An antibody Fv against ribosomal protein uL29

The target, bacterial large ribosomal subunit protein uL29: MKAKELIELTTAEIEQKLAQYKEELFNLRFQSATGQLENPARLRQVRKDIARCKTVLRERELGIERRKQG

The starting Fv: VH: QVQLQESGPGLVKPSETLSLTCTVSGYSINSDSDWGWIRQPPGKGLEWIGSIIGLRLTLYNPSLKTRVTISVDTSKNQFSLKLSSVTAADTAVYYCARLIGFYSEVRSDSDANLEIWGQGTMVTVSS VL: QSALTQPPSASGSPGQSVTISCTGTSSDDYDYDYISWYQQHPGKAPKLMIYEVYSRPSGVPDRFSGSKSGNTASLTVSGLQAEDEADYYCSSETLLGRWVFGGGTKLTVL

In silico complex, binder last:
């Protein structure tokens, strides 16, 4: 999922996407460990999608923390 | 508040099996983190031994893969390391850790999500 | 194959800034978008100082900062203090979920 698409989602929606990507990453890593991985490029794509989700969530958490301190 | 503590024999004879247990307190071992073992020979750098990821996938350092087993007992809130056929090269400080990986959820305001290491236990392989 | 390459040593005077590099090889197994840094004093366990390239755990002073450029991550320690004298390791989770550590950098405070 592209960064532009993520920033339009709510925090809850991004957390749901993140959980889905983490489960996919588990399955791909499991397939690799058992010699059954068909699409190695998907590992990198999923890892990038996880990284994008974490970045957006972190940015929102910092903004929320600043407002509450105010 | 989360603490990890290594336990096991500090002296192991060559060719025998090194066996260590990590006891976790203040947090229940679950599928949201990577639970790993790292070692450090005296005066040397850190070497990852292996991890249990999401309680479902165990990965090992390829250099140790044939000799290492890592397991978890959630009912005791412990995870363990067995390293078979040890030699003097296996002499090291052994650490257990809750590692922050891509699977882990880490936020700055939550101690439960922080990476935590045990204090380490020295294991010497000697006759 | 997994080397994260660090200089074996670094040094600075109190109050100065020191930067420690961590350079990886180009490989499908590595992702330098997410490097961690550890501080280790003699006889102690490693302590996480930086995760995900830039982020500090609670309780780590803001004079510790991380950055990256290409295949190189950097740890910068500003306002150098005597207690910063320690060994520093970078690490990364590889694409397949394995962990690698750099060889370590001994930071000396002059």
């Amino acid at each position: 999922m592209k960064a532009k698409e993520l920033i339009e989602l709510t925090t809850a929606e991004i957390e749901q996407k993140l959980a889905q990507y983490k489960e996919e990453l588990f399955n791909l890593r499991f397939q690799s460990a058992t010699g059954q991985l068909e699409n190695p490029a998907r590992l990198r794509q999923v890892r990038k999608d996880i990284a994008r989700c974490k970045t957006v969530l972190r940015e929102r958490e910092l903004g929320i923390e600043r407002r509450k301190q105010g | 508040q989360v603490q990890l503590q290594e336990s096991g024999p500090g002296l192991v004879k060559p060719s025998e099996t090194l066996s260590l247990t990590c006891t976790v307190s203040g947090y229940s071992i679950n599928s949201d983190s990577d639970w790993g073992w790292i070692r450090q020979p005296p005066g040397k750098g850190l070497e990852w031994i292996g991890s249990i990821i999401g309680l479902r996938l165990t990965l090992y350092n390829p250099s140790l893969k044939t000799r290492v087993t890592i397991s978890v007992d959630t009912s005791k809130n412990q995870f363990s390391l067995k390293l078979s056929s040890v030699t003097a090269a296996d002499t090291a400080v052994y650490y257990c850790a809750r590692l922050i990986g891509f699977y882990s959820e880490v936020r700055s305001d939550s101690d439960a999500n922080l990476e935590i290491w045990g204090q380490g236990t020295m294991v010497t392989v000697s006759s | 194959q997994s080397a994260l390459t660090q200089p074996p040593s670094a040094s600075g005077s109190p109050g100065q800034s020191v930067t420690i590099s961590c350079t990886g090889t180009s490989s499908d197994d590595y992702d330098y978008d997410y490097i961690s840094w550890y501080q280790q004093h003699p006889g102690k366990a490693p302590k996480l100082m930086i995760y995900e390239v830039y982020s500090r755990p609670s309780g780590v002073p803001d004079r510790f900062s991380g950055s990256k450029s290409g295949n190189t991550a950097s740890l910068t320690v500003s306002g150098l203090q005597a207690e910063d004298e320690a060994d520093y390791y970078c690490s990364s989770e590889t694409l397949l979920g394995r962990w690698v550590f750099g060889g370590g950098t001994k930071l000396t405070v002059l």

The site was helical, with basic side chains such as Lys22, Arg29, Arg44, Arg47 and Lys54 lying among hydrophobic ones such as Leu25, Phe26, Phe30 and Ile50. All structures and binding outcomes here came from computation, not measurement.

Binder residues carry H: (heavy) or L: (light) and are numbered sequentially along each chain; unprefixed residues are the target's. Each step modified the incumbent, the best design so far, and was compared with it.

Step 1 combined H:Phe102→Tyr in CDR-H3 with L:Gly97→Thr in CDR-L3. The phenylalanine had rested against Leu25, Arg47 and Ile50, its backbone hydrogen-bonded to Lys54, while the glycine only grazed Arg29. The variant scored below the incumbent and could not be placed confidently. A hydroxyl may suit that largely nonpolar patch poorly, or the loop may need glycine's flexibility.

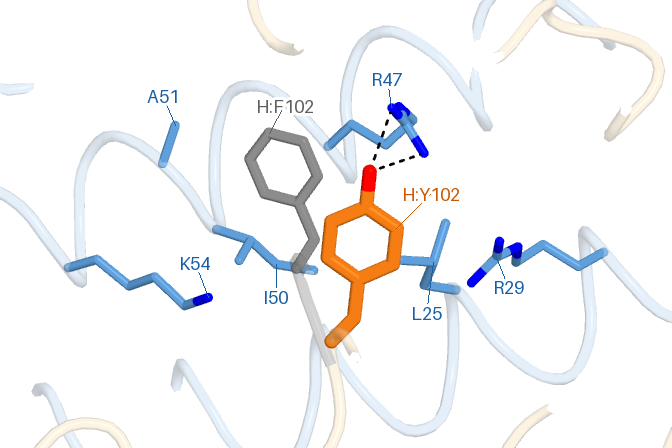
H:Phe102→Tyr near Leu25, Arg47, Ile50 and Lys54, with the old side chain gray, the new one orange and target residues blue. Only one of the repeated predictions is pictured each time, with dashes for its possible hydrogen bonds; a bond that most other predictions lack is treated as absent in the text.

Step 2 made L:Asp29→Asn in CDR-L1 and L:Leu95→Ser in CDR-L3. The aspartate had brushed Arg44; the leucine lay against Leu43, Arg44 and Arg47 and made a backbone hydrogen bond to Arg29. Predicted binding was essentially unchanged, so neither was kept. L:Asn29 had no stable contact, while L:Ser95 retained the Arg47 packing and the backbone bond, which may matter more than side-chain size.

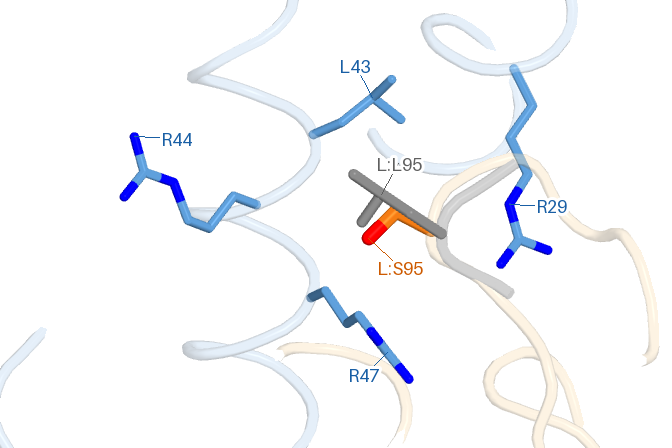
L:Leu95→Ser with Arg29, Leu43, Arg44 and Arg47.

Step 3 reversed a CDR-H3 charge with H:Arg107→Glu. The arginine had only skimmed Glu15, Arg58 and Glu61. The result was level with the incumbent. The glutamate found no lasting partner, suggesting that this position was too peripheral for charge to count.

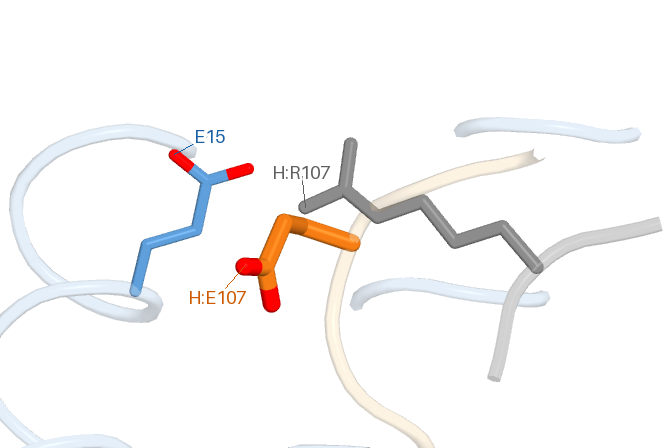
H:Arg107→Glu near Glu15, with the old binder superposed on the new pose.

In step 4, the framework substitution L:Tyr51→Ile removed a ring that grazed Arg58, and L:Leu95→Tyr put one at the position facing Leu43, Arg44 and Arg47. The pair scored about the same as the incumbent. L:Ile51 made no consistent contact; L:Tyr95 kept both arginines and the Arg29 backbone bond but lost Leu43. Extra bulk apparently added little.

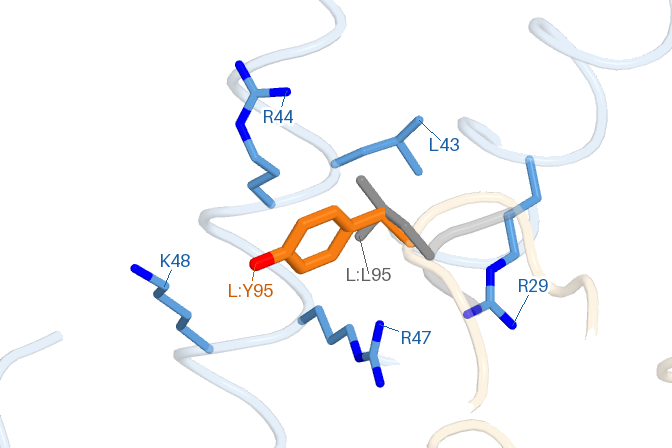
L:Leu95→Tyr among Arg29, Leu43, Arg44 and Arg47.

Step 5 tried H:Tyr103→Gln in CDR-H3, where the tyrosine lay against Lys22 and Phe26 with a backbone hydrogen bond to Lys22. This design was predicted to bind better and became the incumbent. Glutamine gave up that bond but kept the packing, added Leu25 and hydrogen-bonded to Arg29, while neighbouring H:Phe102 gained Ala51. A slimmer, flexible side chain with a polar tip probably fitted this mixed surface more easily.

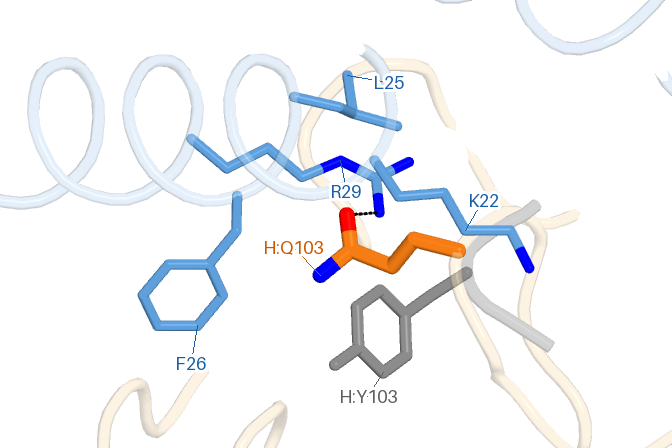
H:Tyr103→Gln with Lys22, Leu25, Phe26 and Arg29.

Step 6 paired H:Leu59→Met in CDR-H2 with L:Gly97→His. The old residues had made only glancing contact, with Ala33 and Arg29 respectively. The variant fell far below the incumbent, and no reliable pose emerged. Such light contacts did not explain the drop, although a side chain at L:97 might have disturbed CDR-L3.

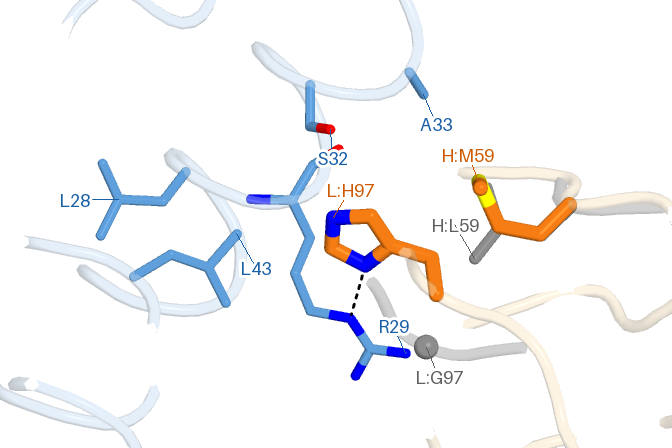
L:Gly97→His and H:Leu59→Met near Arg29, Ser32 and Ala33.

Step 7 brought together H:Glu105→Tyr and H:Ser108→Arg in CDR-H3 and L:Ser55→Tyr in CDR-L2. In the incumbent, H:Glu105 just reached Lys22, H:Ser108 had no stable contact and L:Ser55 brushed Arg58. The combination scored above it and was carried forward. H:Tyr105 lay along Lys54, Leu57 and Arg58, hydrogen-bonding to Glu61 and the backbone of Leu57 and Arg58. H:Arg108 and L:Tyr55 both packed against Arg58, and the H:Arg108 backbone bonded to Glu61. Engaging this stretch of helix probably outweighed H:Gln103's loss of Phe26 and Arg29, though no single substitution could be credited.

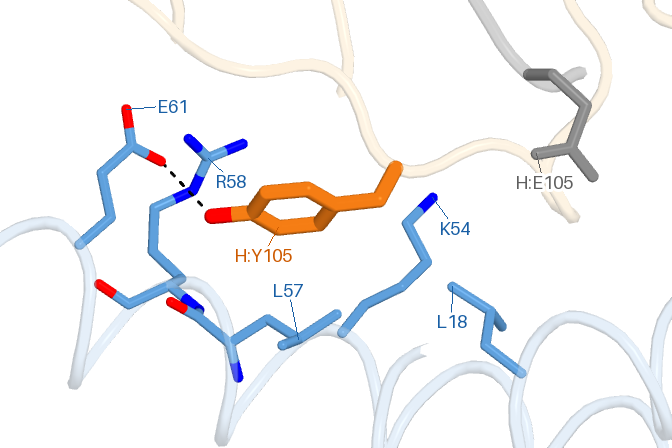
H:Glu105→Tyr with Lys54, Leu57, Arg58 and Glu61, the old binder superposed on the new pose.

Step 8 altered CDR-L1 with L:Asp28→Glu and L:Tyr34→Gln. The aspartate had packed and formed a salt bridge with Arg44, its backbone bonded to Arg47; the tyrosine grazed Ala51 and Lys54. Predicted binding hardly moved, and the incumbent stayed. L:Glu28 kept only the backbone bond and L:Gln34 still skimmed Lys54. The salt bridge may have been worth little, or a new H:Arg108 contact with Leu62 compensated.

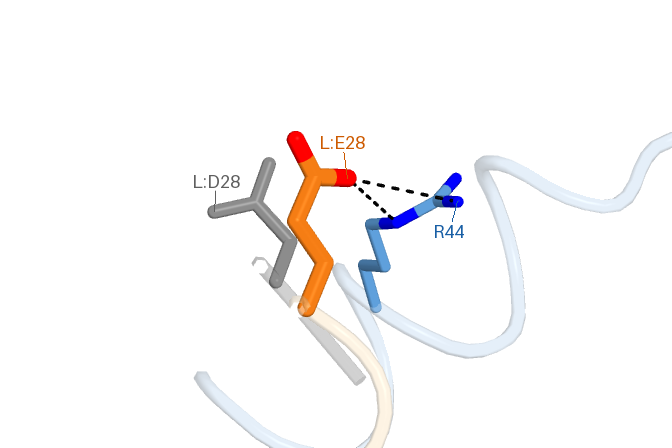
L:Asp28→Glu beside Arg44.

Step 9 was H:Ile53→Gln, at a CDR-H2 position resting on Phe26. It scored on a par with the incumbent and was set aside. Glutamine preserved that contact and added a hydrogen bond to Arg29, perhaps only repaying the cost of taking an amide out of water.

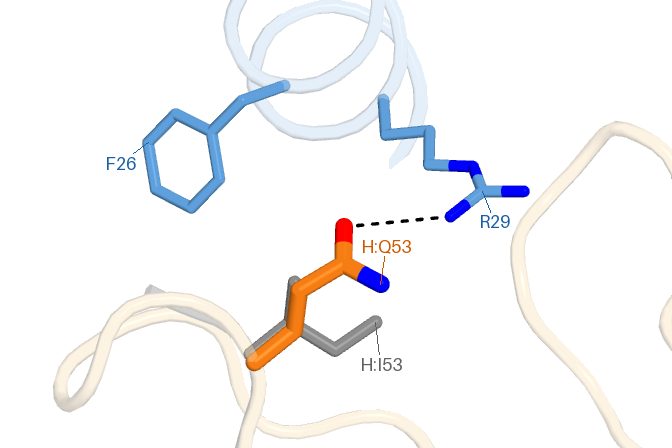
H:Ile53→Gln with Phe26 and Arg29.

Step 10 made L:Asp28→Ala, L:Glu52→Arg and L:Gly97→Tyr. The aspartate had been paired with Arg44, the CDR-L2 glutamate had salt bridges to Lys54 and Arg58, and the glycine brushed Arg29. The design was predicted to bind far worse, with no trustworthy pose. Removing acids and adding a positive charge opposite a basic surface plausibly caused repulsion, but the glycine replacement could also have been responsible.

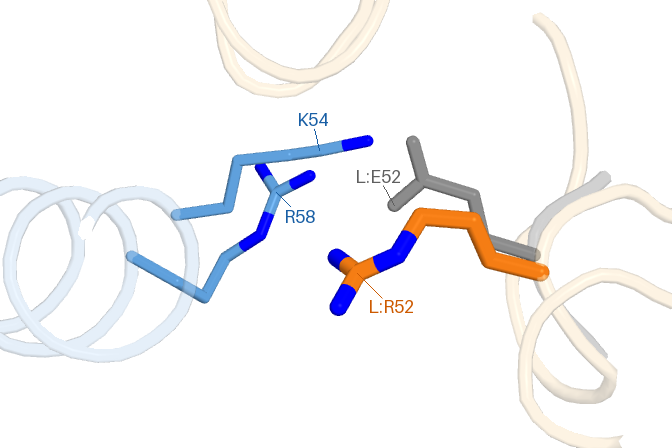
L:Glu52→Arg near Lys54 and Arg58, with the variant superposed on the earlier design's pose.

Step 11 joined H:Ile53→Gln, at the Phe26 contact, with H:Ser104→Glu in CDR-H3, where serine had offered a backbone hydrogen bond to Lys54. The pair scored above the incumbent and replaced it. H:Gln53 again met Phe26 and Arg29, while H:Glu104 kept the backbone bond and formed a salt bridge with Lys22. Since H:Gln53 alone had been neutral, the new charge pair was the likely source of the gain.

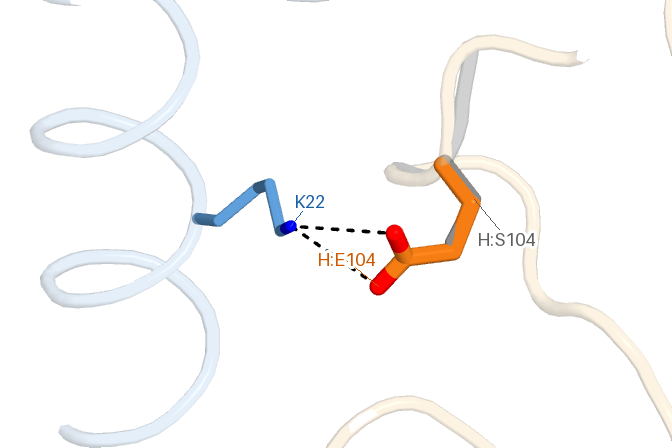
H:Ser104→Glu beside Lys22.

Step 12 introduced L:Leu96→Pro in CDR-L3, where leucine lightly touched Arg29, Ser32 and Leu43. Predicted binding was far worse. Proline packed against Ser32 and made a backbone bond to Arg29, and L:Asp31 and L:Glu93 gained salt bridges to Arg47. However, L:Thr94 lost its backbone bond to Arg29, H:Gln103 lost Leu25, and H:Tyr105 lost its bond to the Arg58 backbone. Proline's rigid ring may have reshaped the loop and shifted the wider interface.

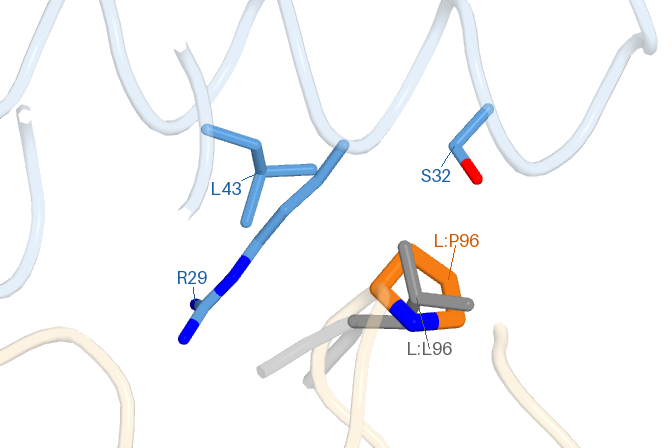
L:Leu96→Pro with Arg29, Ser32 and Leu43.

Step 13 combined H:Arg56→Asn and H:Leu57→Phe in CDR-H2 with H:Arg107→Tyr. H:Arg56 had lain on Phe26, H:Leu57 on Phe26, Arg29 and Phe30, and H:Arg107 had grazed Arg58 and Glu61. This variant scored below the incumbent. H:Phe57 additionally reached Ala33 and H:Tyr107 bonded to Glu15, but H:Asn56 scarcely met Phe26 and H:Gln53 lost its Arg29 bond. A looser fit around Phe26 and Arg29 may have outweighed the additions.

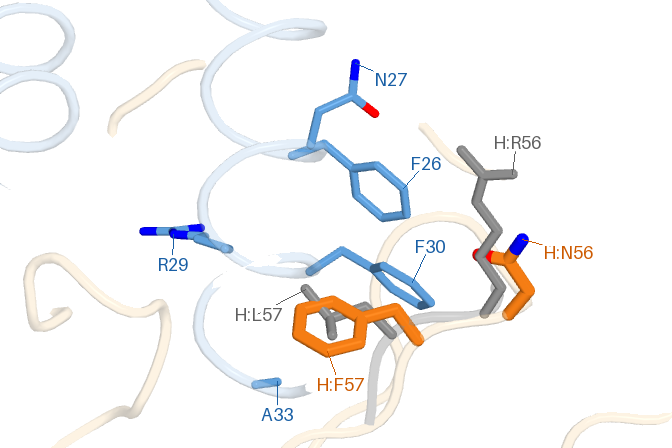
H:Leu57→Phe and H:Arg56→Asn near Phe26, Arg29, Phe30 and Ala33.

Step 14 tested L:Leu95→Ile at the contact with Leu43, Arg44 and Arg47. The prediction showed no real difference, and leucine was retained. Isoleucine reproduced the packing and the Arg29 backbone bond, consistent with a tolerant position.

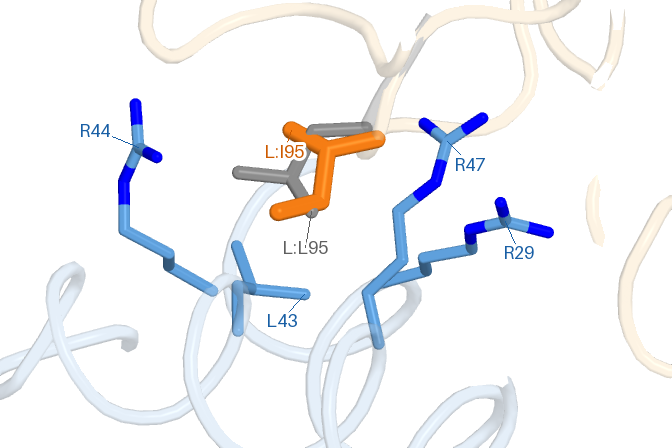
L:Leu95→Ile among Arg29, Leu43, Arg44 and Arg47.

Step 15 made H:Arg56→Tyr, H:Gln103→Tyr and L:Leu95→Tyr. The arginine had rested on Phe26, the glutamine on Lys22 and Leu25, and the leucine on Leu43, Arg44 and Arg47. The variant was predicted to bind worse. H:Tyr56 exchanged Phe26 for Phe30 and a hydrogen bond to Asn27, H:Tyr103 added Phe26, and L:Tyr95 kept leucine's contacts. H:Asp32 gained a salt bridge to Lys22, while L:Asp28 stopped packing against Arg44. The contacts gave no clear explanation, though step 5 made the return of H:Tyr103 a suspect.

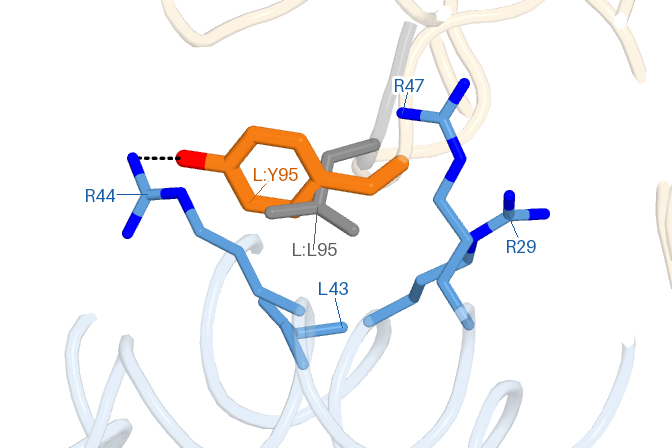
L:Leu95→Tyr with Arg29, Leu43, Arg44 and Arg47.

The best design overall came from step 11: VH: QVQLQESGPGLVKPSETLSLTCTVSGYSINSDSDWGWIRQPPGKGLEWIGSIQGLRLTLYNPSLKTRVTISVDTSKNQFSLKLSSVTAADTAVYYCARLIGFQEYVRRDSDANLEIWGQGTMVTVSS VL: QSALTQPPSASGSPGQSVTISCTGTSSDDYDYDYISWYQQHPGKAPKLMIYEVYYRPSGVPDRFSGSKSGNTASLTVSGLQAEDEADYYCSSETLLGRWVFGGGTKLTVL

It carried H:Ile53→Gln, H:Tyr103→Gln, H:Ser104→Glu, H:Glu105→Tyr, H:Ser108→Arg and L:Ser55→Tyr. It was predicted to bind far better than the start, with a confidently modelled interface.

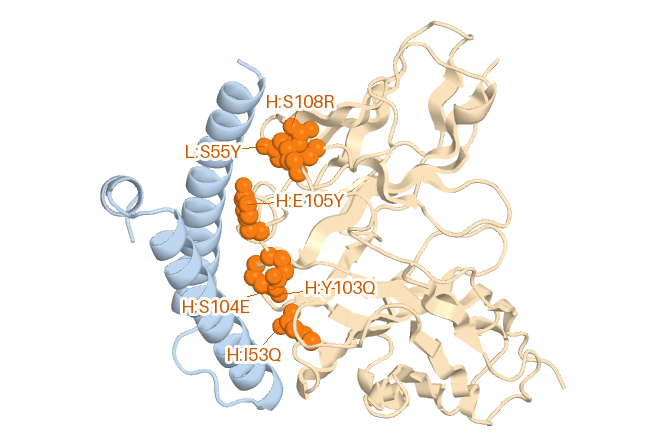
The final complex, with the target pale blue, the binder pale orange and side chains that differ from the start as orange spheres.

The predictions favored acids facing the target's basic residues: H:Glu104 at Lys22, L:Glu52 at Lys54 and Arg58, L:Glu93 at Arg29 and, less critically, L:Asp28 at Arg44. They favored large side chains around Arg58, supplied together by H:Tyr105, H:Arg108 and L:Tyr55, and glutamine over tyrosine at H:103. Nonpolar packing came from H:Phe102 at Arg47 and Ile50, and from H:Leu57 and the long H:Arg56 side chain around Phe26. L:95 accepted varied side chains while its backbone held Arg29.

The predictions argued most directly against proline at L:96. Replacing L:Gly97 or H:Arg56, or putting a positive charge at L:52, also looked unfavorable, although those substitutions were only tried alongside others.